Editing an antibody against a TetR family regulator: questions and answers

The target is a TetR family transcriptional regulator from Dietzia, and the sequence shown may be one domain of it.

Target sequence: MAILGLLVDDLLSEPLTTAGRLDRLFADVAATAAAAPVYFASLTGELERELAVPAVSAARTEQLTSTLVRLLTPGVAAGEVREDLPLRFLAQMVGSTYISVIRYWRESPDYDITLNSARASHFLTGALAPGTG

Starting antibody, heavy and light variable domains: VH: DVQLQESGPSLVKPSQTLSLTCSVTGDSITNNAWSWIRKFPGNRLEYMGYVLKDGSAKYNPSLKSRISITRDTSKNQYYLDLNSVTTEDTATYYCANKAGDYWGQGTLVTVSA VL: DIVLTQSPATLSVTPGNSVSLSCRASQSVDIVLHWYQQKSHESPRLLIKFADQLESGIPSRFSGSGSGTDFTLSINSVETEDFGMYFCQQLDILPPTFGGGTKLEIK

Structures and binding changes alike are computed, not measured: each change reflects how favorably a structure prediction model rates that variant's interface. Residues are numbered sequentially along each chain.

1. Does light L94Y strengthen the binding of the binder to the target? L94 sits in the third light loop, where its backbone hydrogen-bonds with the backbone of the target's E83. Its side chain makes no notable contact of its own.
Prediction: Yes, it strengthens binding, and Y94 joins the template. The backbone bond stays, the new side chain packs against E83, and heavy Y50 now packs there too. The likely reason is size: tyrosine offers a broader surface than leucine for E83 to lie against.

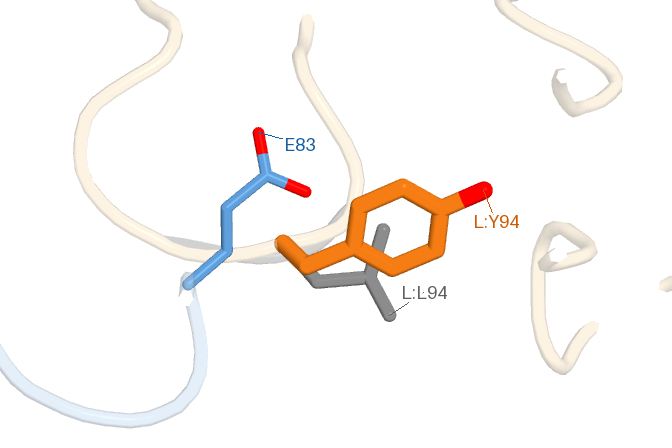
Light L94Y beside the target's E83, with the old side chain in gray, the new one in orange and the target in blue. Throughout, dashed lines are the polar contacts of just the one model drawn; the discussion ignores those that don't recur across predictions.

2. Estimate whether light F50L improves, impairs, or maintains binding. F50, in the second light loop, rests its ring on the target's T73, V76 and A77, a mostly greasy stretch of helix.
Prediction: Likely impairs, and by a large margin, so F50 stays in the template. The model finds no placement for the variant that it trusts, so there are no new contacts to read. Leucine is just as greasy but lacks the flat aromatic ring, which may be what this patch needs.

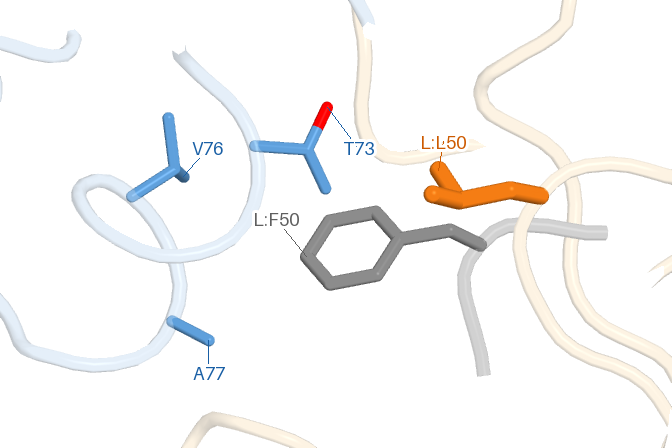
Light F50L, shown with the target's T73, V76 and A77.

3. If light I93P were adopted, would it be worth keeping for binding purposes? I93 is in the third light loop and packs on the target's L85 and P86.
Prediction: No, binding declines with it, and the template keeps I93. P93 holds no lasting contact with the target. Light V32 also loses its packing on L87, and light F50 its packing on V76, while heavy K58 gains a salt bridge with E83. Proline is compact and rigid, so it probably reaches the greasy L85 and P86 less well than isoleucine does.

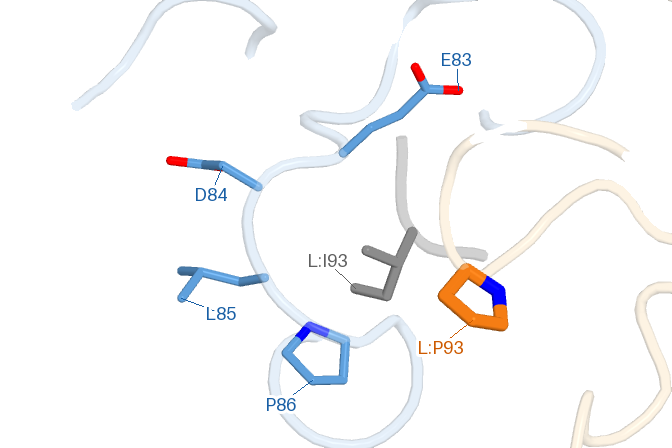
Light I93P, shown with the target's E83, D84, L85 and P86.

4. Heavy K98M: keep or toss, binding-wise? K98, in the third heavy loop, does three jobs. Its side chain forms a salt bridge with the target's E83, hydrogen-bonds to the backbone of V76, and packs on G79.
Prediction: Toss; binding worsens severely, and K98 remains. No trustworthy pose comes out for M98. Methionine is similar in length but carries no charge, so it cannot pair with E83, and that loss is the likeliest cause.

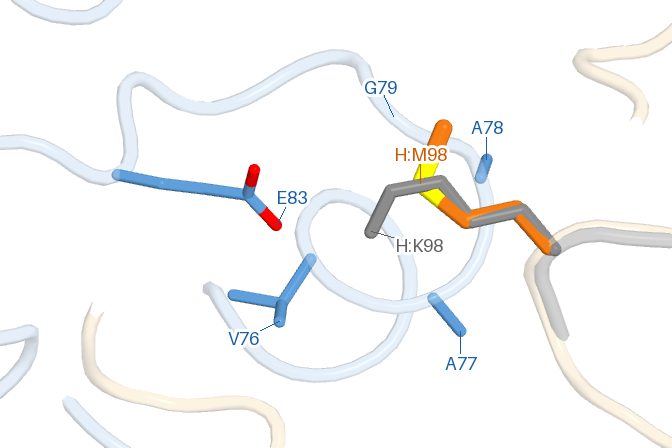
Heavy K98M, with the variant laid onto the earlier design's pose, near the target's V76, A77, A78, G79 and E83.

5. Does light F50Y strengthen the binding of the binder to the target? This edit returns to F50, whose ring packs on the target's T73, V76 and A77, and adds only a hydroxyl group.
Prediction: No, binding gets much weaker, and the template is unchanged. Again the model cannot settle on a pose. The ring is still there, so the added polar group is the natural suspect, perhaps poorly suited to the greasy V76 and A77.

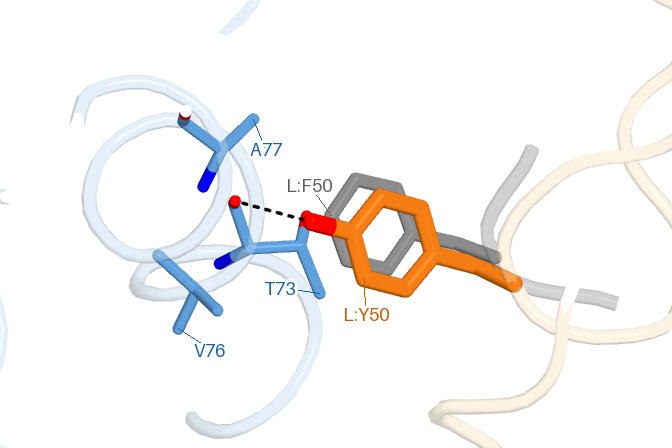
Light F50Y, shown with the target's T73, V76 and A77.

6. Estimate whether heavy A33L improves, impairs, or maintains binding. A33, in the first heavy loop, comes only within grazing distance of the target's A78.
Prediction: Likely impairs, so A33 is kept. L33 grazes A77, A78 and G79 without settling on any of them. Meanwhile heavy Y50 loses its packing on E83, and heavy L52 its packing on G79 and P130; a new salt bridge from heavy K58 to E83 does not make up for this in the prediction. The bulkier side chain may be pushing its neighbors out of place.

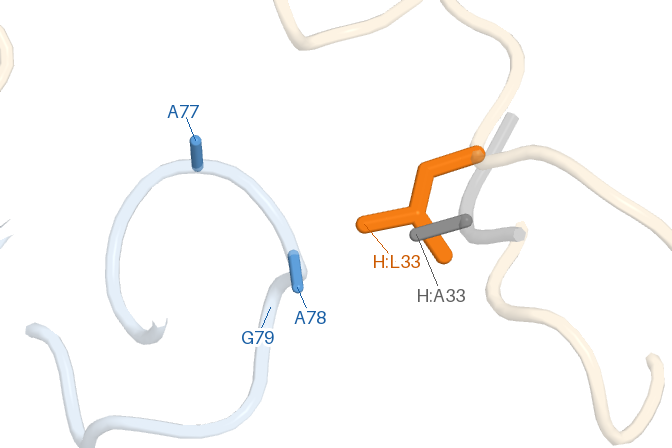
Heavy A33L, shown with the target's A77, A78 and G79.

7. If light F50R were adopted, would it be worth keeping for binding purposes? The template's F50 still covers the target's T73, V76 and A77, and this edit swaps its ring for a long, positively charged chain.
Prediction: No, binding declines sharply with it, and F50 stays. No dependable pose emerges. A charged group is probably unwelcome against V76 and A77, which offer it nothing to pair with.

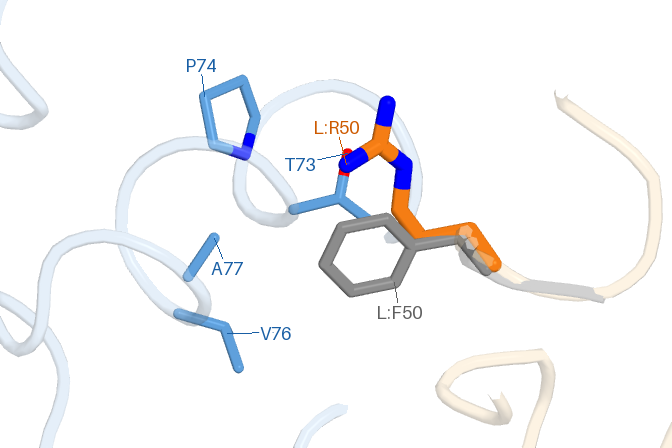
Light F50R, with the variant laid onto the earlier design's pose, near the target's T73, P74, V76 and A77.

8. Heavy L52M: keep or toss, binding-wise? L52, in the second heavy loop, packs on the target's G79 and P130.
Prediction: Either. Binding is about the same, and with no gain to carry forward the template keeps L52. M52 merely skims G131. Heavy K98 loses its hydrogen bond to the backbone of V76, while heavy K58 gains a salt bridge with E83. These gains and losses may roughly cancel.

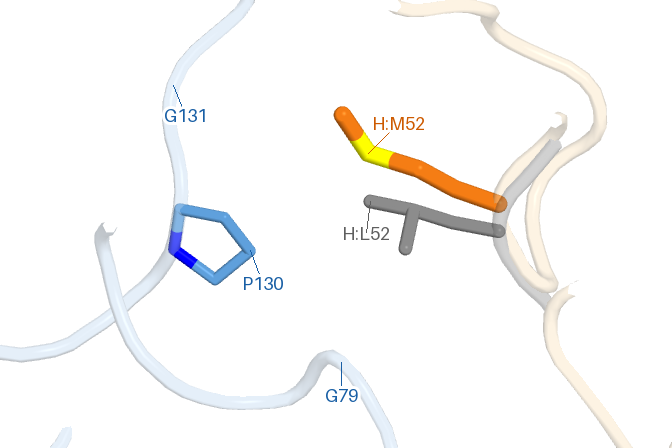
Heavy L52M, shown with the target's G79, P130 and G131.

9. Does heavy A99G strengthen the binding of the binder to the target? A99, in the third heavy loop, shares a backbone-to-backbone hydrogen bond with the target's A77, and its small side chain packs on that same residue.
Prediction: Yes, it strengthens binding, and G99 enters the template. The backbone bond survives while the side-chain packing disappears, so the contacts alone do not explain the gain. One possibility is that even a methyl group is slightly crowded here.

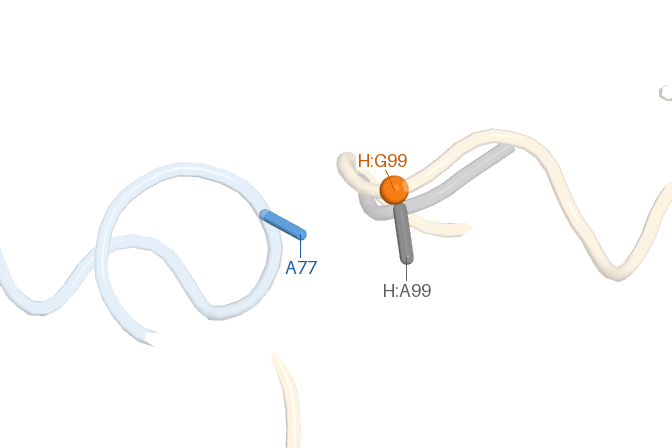
Heavy A99G, shown with the target's A77.

10. Estimate whether light I93L improves, impairs, or maintains binding. I93 packs on the target's L85 and P86, and leucine is the same size and equally greasy, only branched differently.
Prediction: Likely improves, and L93 becomes part of the template. The listed contacts are identical, with L85 and P86 still covered. The shape of leucine may simply suit them a little better, though the contacts do not show how.

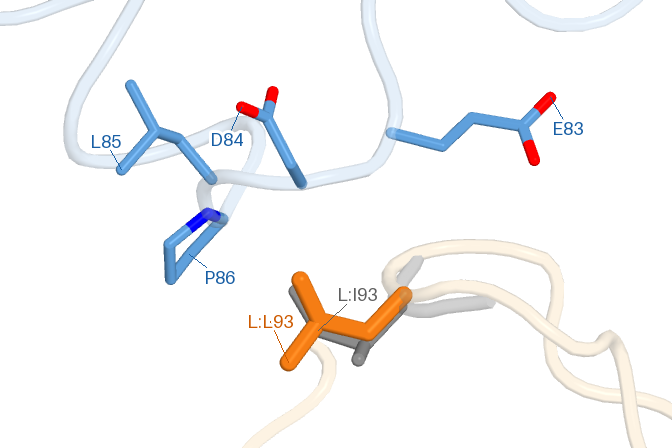
Light I93L, shown with the target's E83, D84, L85 and P86.

11. If light L93K were adopted, would it be worth keeping for binding purposes? L93, new in the previous round, packs on the target's L85 and P86. Two acidic residues, E83 and D84, lie next to them in the sequence.
Prediction: No, binding declines steeply with it, and L93 stays. The model gives no pose it can stand behind. Any pull from the nearby acids evidently does not rescue the variant, and lysine's charge is likely a poor match for greasy L85 and P86.

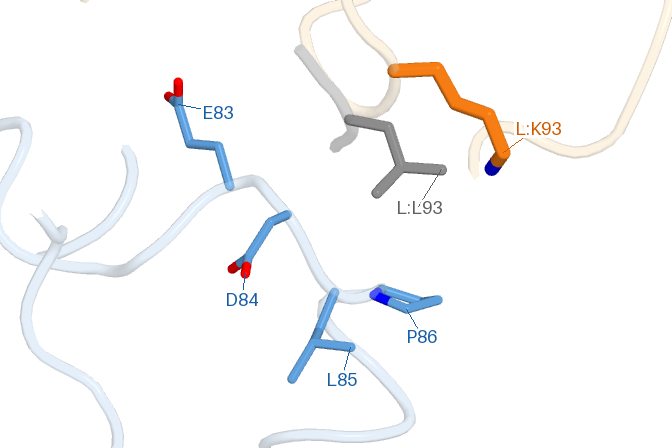
Light L93K, shown with the target's E83, D84, L85 and P86.

12. Light F50A: keep or toss, binding-wise? F50 packs on the target's T73, V76 and A77, and alanine cuts its side chain back to a stub.
Prediction: Toss; binding worsens, and F50 is retained. A50 does no more than brush T73, so the likely cause is lost greasy surface. The predicted drop is smaller than for leucine, tyrosine or arginine here, which the contacts do not explain.

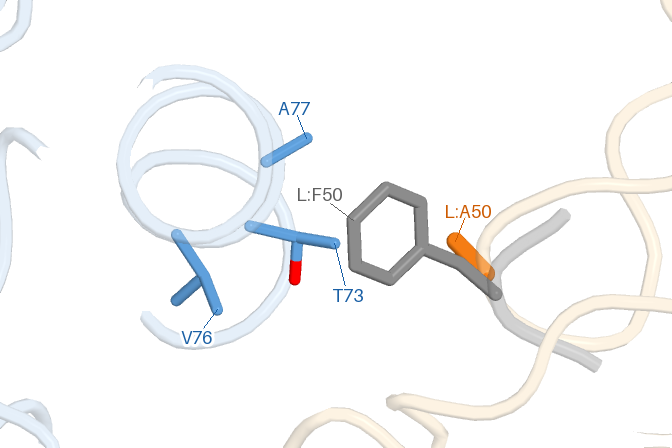
Light F50A, shown with the target's T73, V76 and A77.

13. Does heavy A57M strengthen the binding of the binder to the target? A57, in the second heavy loop, lies at the rim and just grazes the target's G133.
Prediction: No, binding stays about the same, and the template keeps A57. M57 grazes T132 instead. The longer side chain finds nothing firm to rest on, which fits the lack of change.

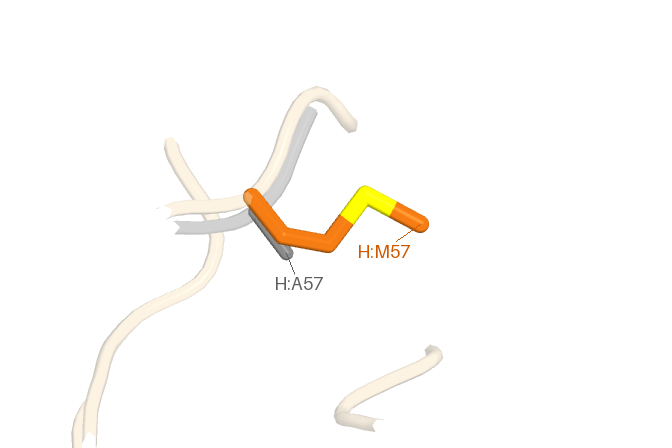
Heavy A57M, with no target residue close enough to be drawn.

14. Estimate whether heavy G99T improves, impairs, or maintains binding. G99, carried forward from round 9, keeps the backbone hydrogen bond with the target's A77.
Prediction: Likely impairs, and badly, so G99 stays. T99 packs on A77, but the backbone bond is gone. Heavy L52 also loses its packing on G79, and heavy K98 its hydrogen bond to the backbone of V76. Threonine is probably too bulky for this close approach.

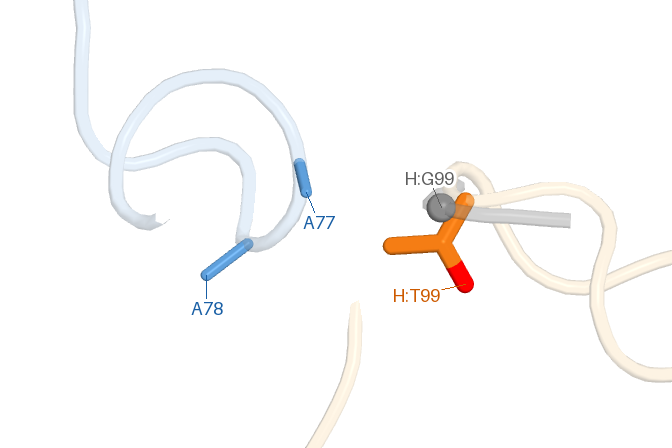
Heavy G99T, shown with the target's A77 and A78.

15. If light D92F were adopted, would it be worth keeping for binding purposes? D92, in the third light loop, packs on the target's P86, and its side chain hydrogen-bonds to the backbone of L87.
Prediction: No, binding declines greatly with it, and D92 remains. No reliable pose is found. Phenylalanine's side chain cannot form hydrogen bonds, so losing the link to L87 is the likely reason.

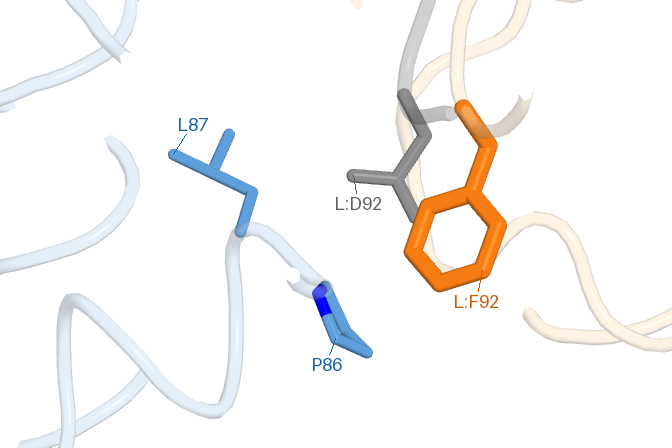
Light D92F, shown with the target's P86 and L87.

16. Light Y94F: keep or toss, binding-wise? Y94, in place since round 1, packs on the target's E83 and keeps the backbone bond with it. This edit removes only the hydroxyl group.
Prediction: Either. Binding is about the same, and the template keeps Y94. F94 makes the same contacts, which suggests that the ring matters more than the hydroxyl.

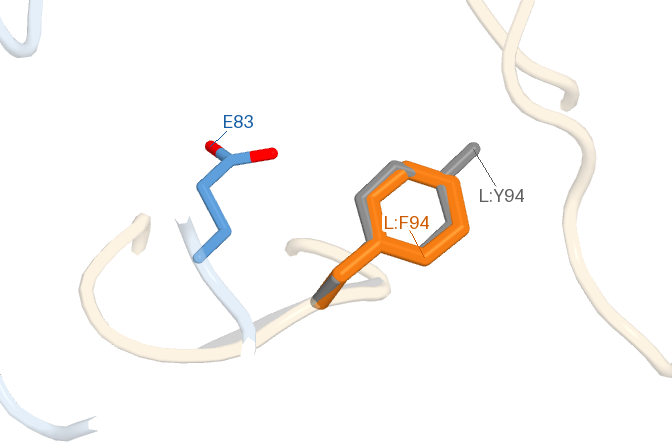
Light Y94F, shown with the target's E83.

The best design is therefore the start plus light L94Y, heavy A99G and light I93L, with a large predicted gain over the start: VH: DVQLQESGPSLVKPSQTLSLTCSVTGDSITNNAWSWIRKFPGNRLEYMGYVLKDGSAKYNPSLKSRISITRDTSKNQYYLDLNSVTTEDTATYYCANKGGDYWGQGTLVTVSA VL: DIVLTQSPATLSVTPGNSVSLSCRASQSVDIVLHWYQQKSHESPRLLIKFADQLESGIPSRFSGSGSGTDFTLSINSVETEDFGMYFCQQLDLYPPTFGGGTKLEIK

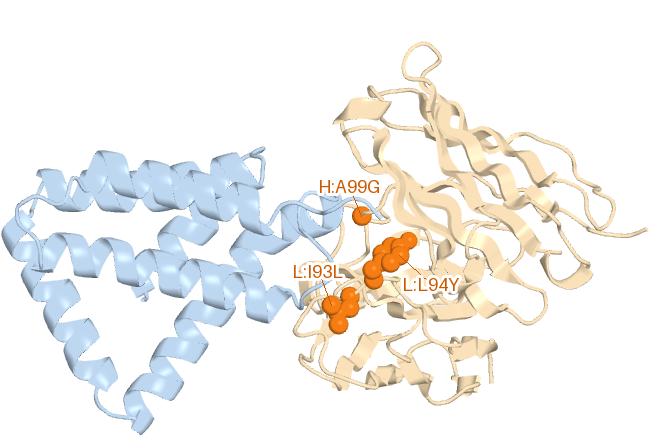
The whole final complex, with the target in pale blue, the binder in pale orange and the side chains that differ from the start as orange spheres.

What does this target want from a binder? The predictions favor phenylalanine at light 50, over T73, V76 and A77; leucine, tyrosine, arginine and alanine all fare worse. Light 93 favors a greasy, flexible side chain over L85 and P86, leucine above isoleucine, and neither proline nor lysine. Light 94 favors an aromatic ring against E83, with or without a hydroxyl. Heavy 99 favors glycine, since alanine is predicted weaker and threonine far weaker. Heavy K98 and light D92 look best left alone, though each was tested with only one replacement: the lysine answers acidic E83, and the aspartate holds the backbone of L87. Heavy 52 tolerates methionine and heavy 57 seems indifferent to it, while leucine at heavy 33 is best avoided. Heavy Y50 and K53 and light D30 also touch the target in the final model, at E83, E80 and R88 respectively, but no edit tests them, so their importance remains open.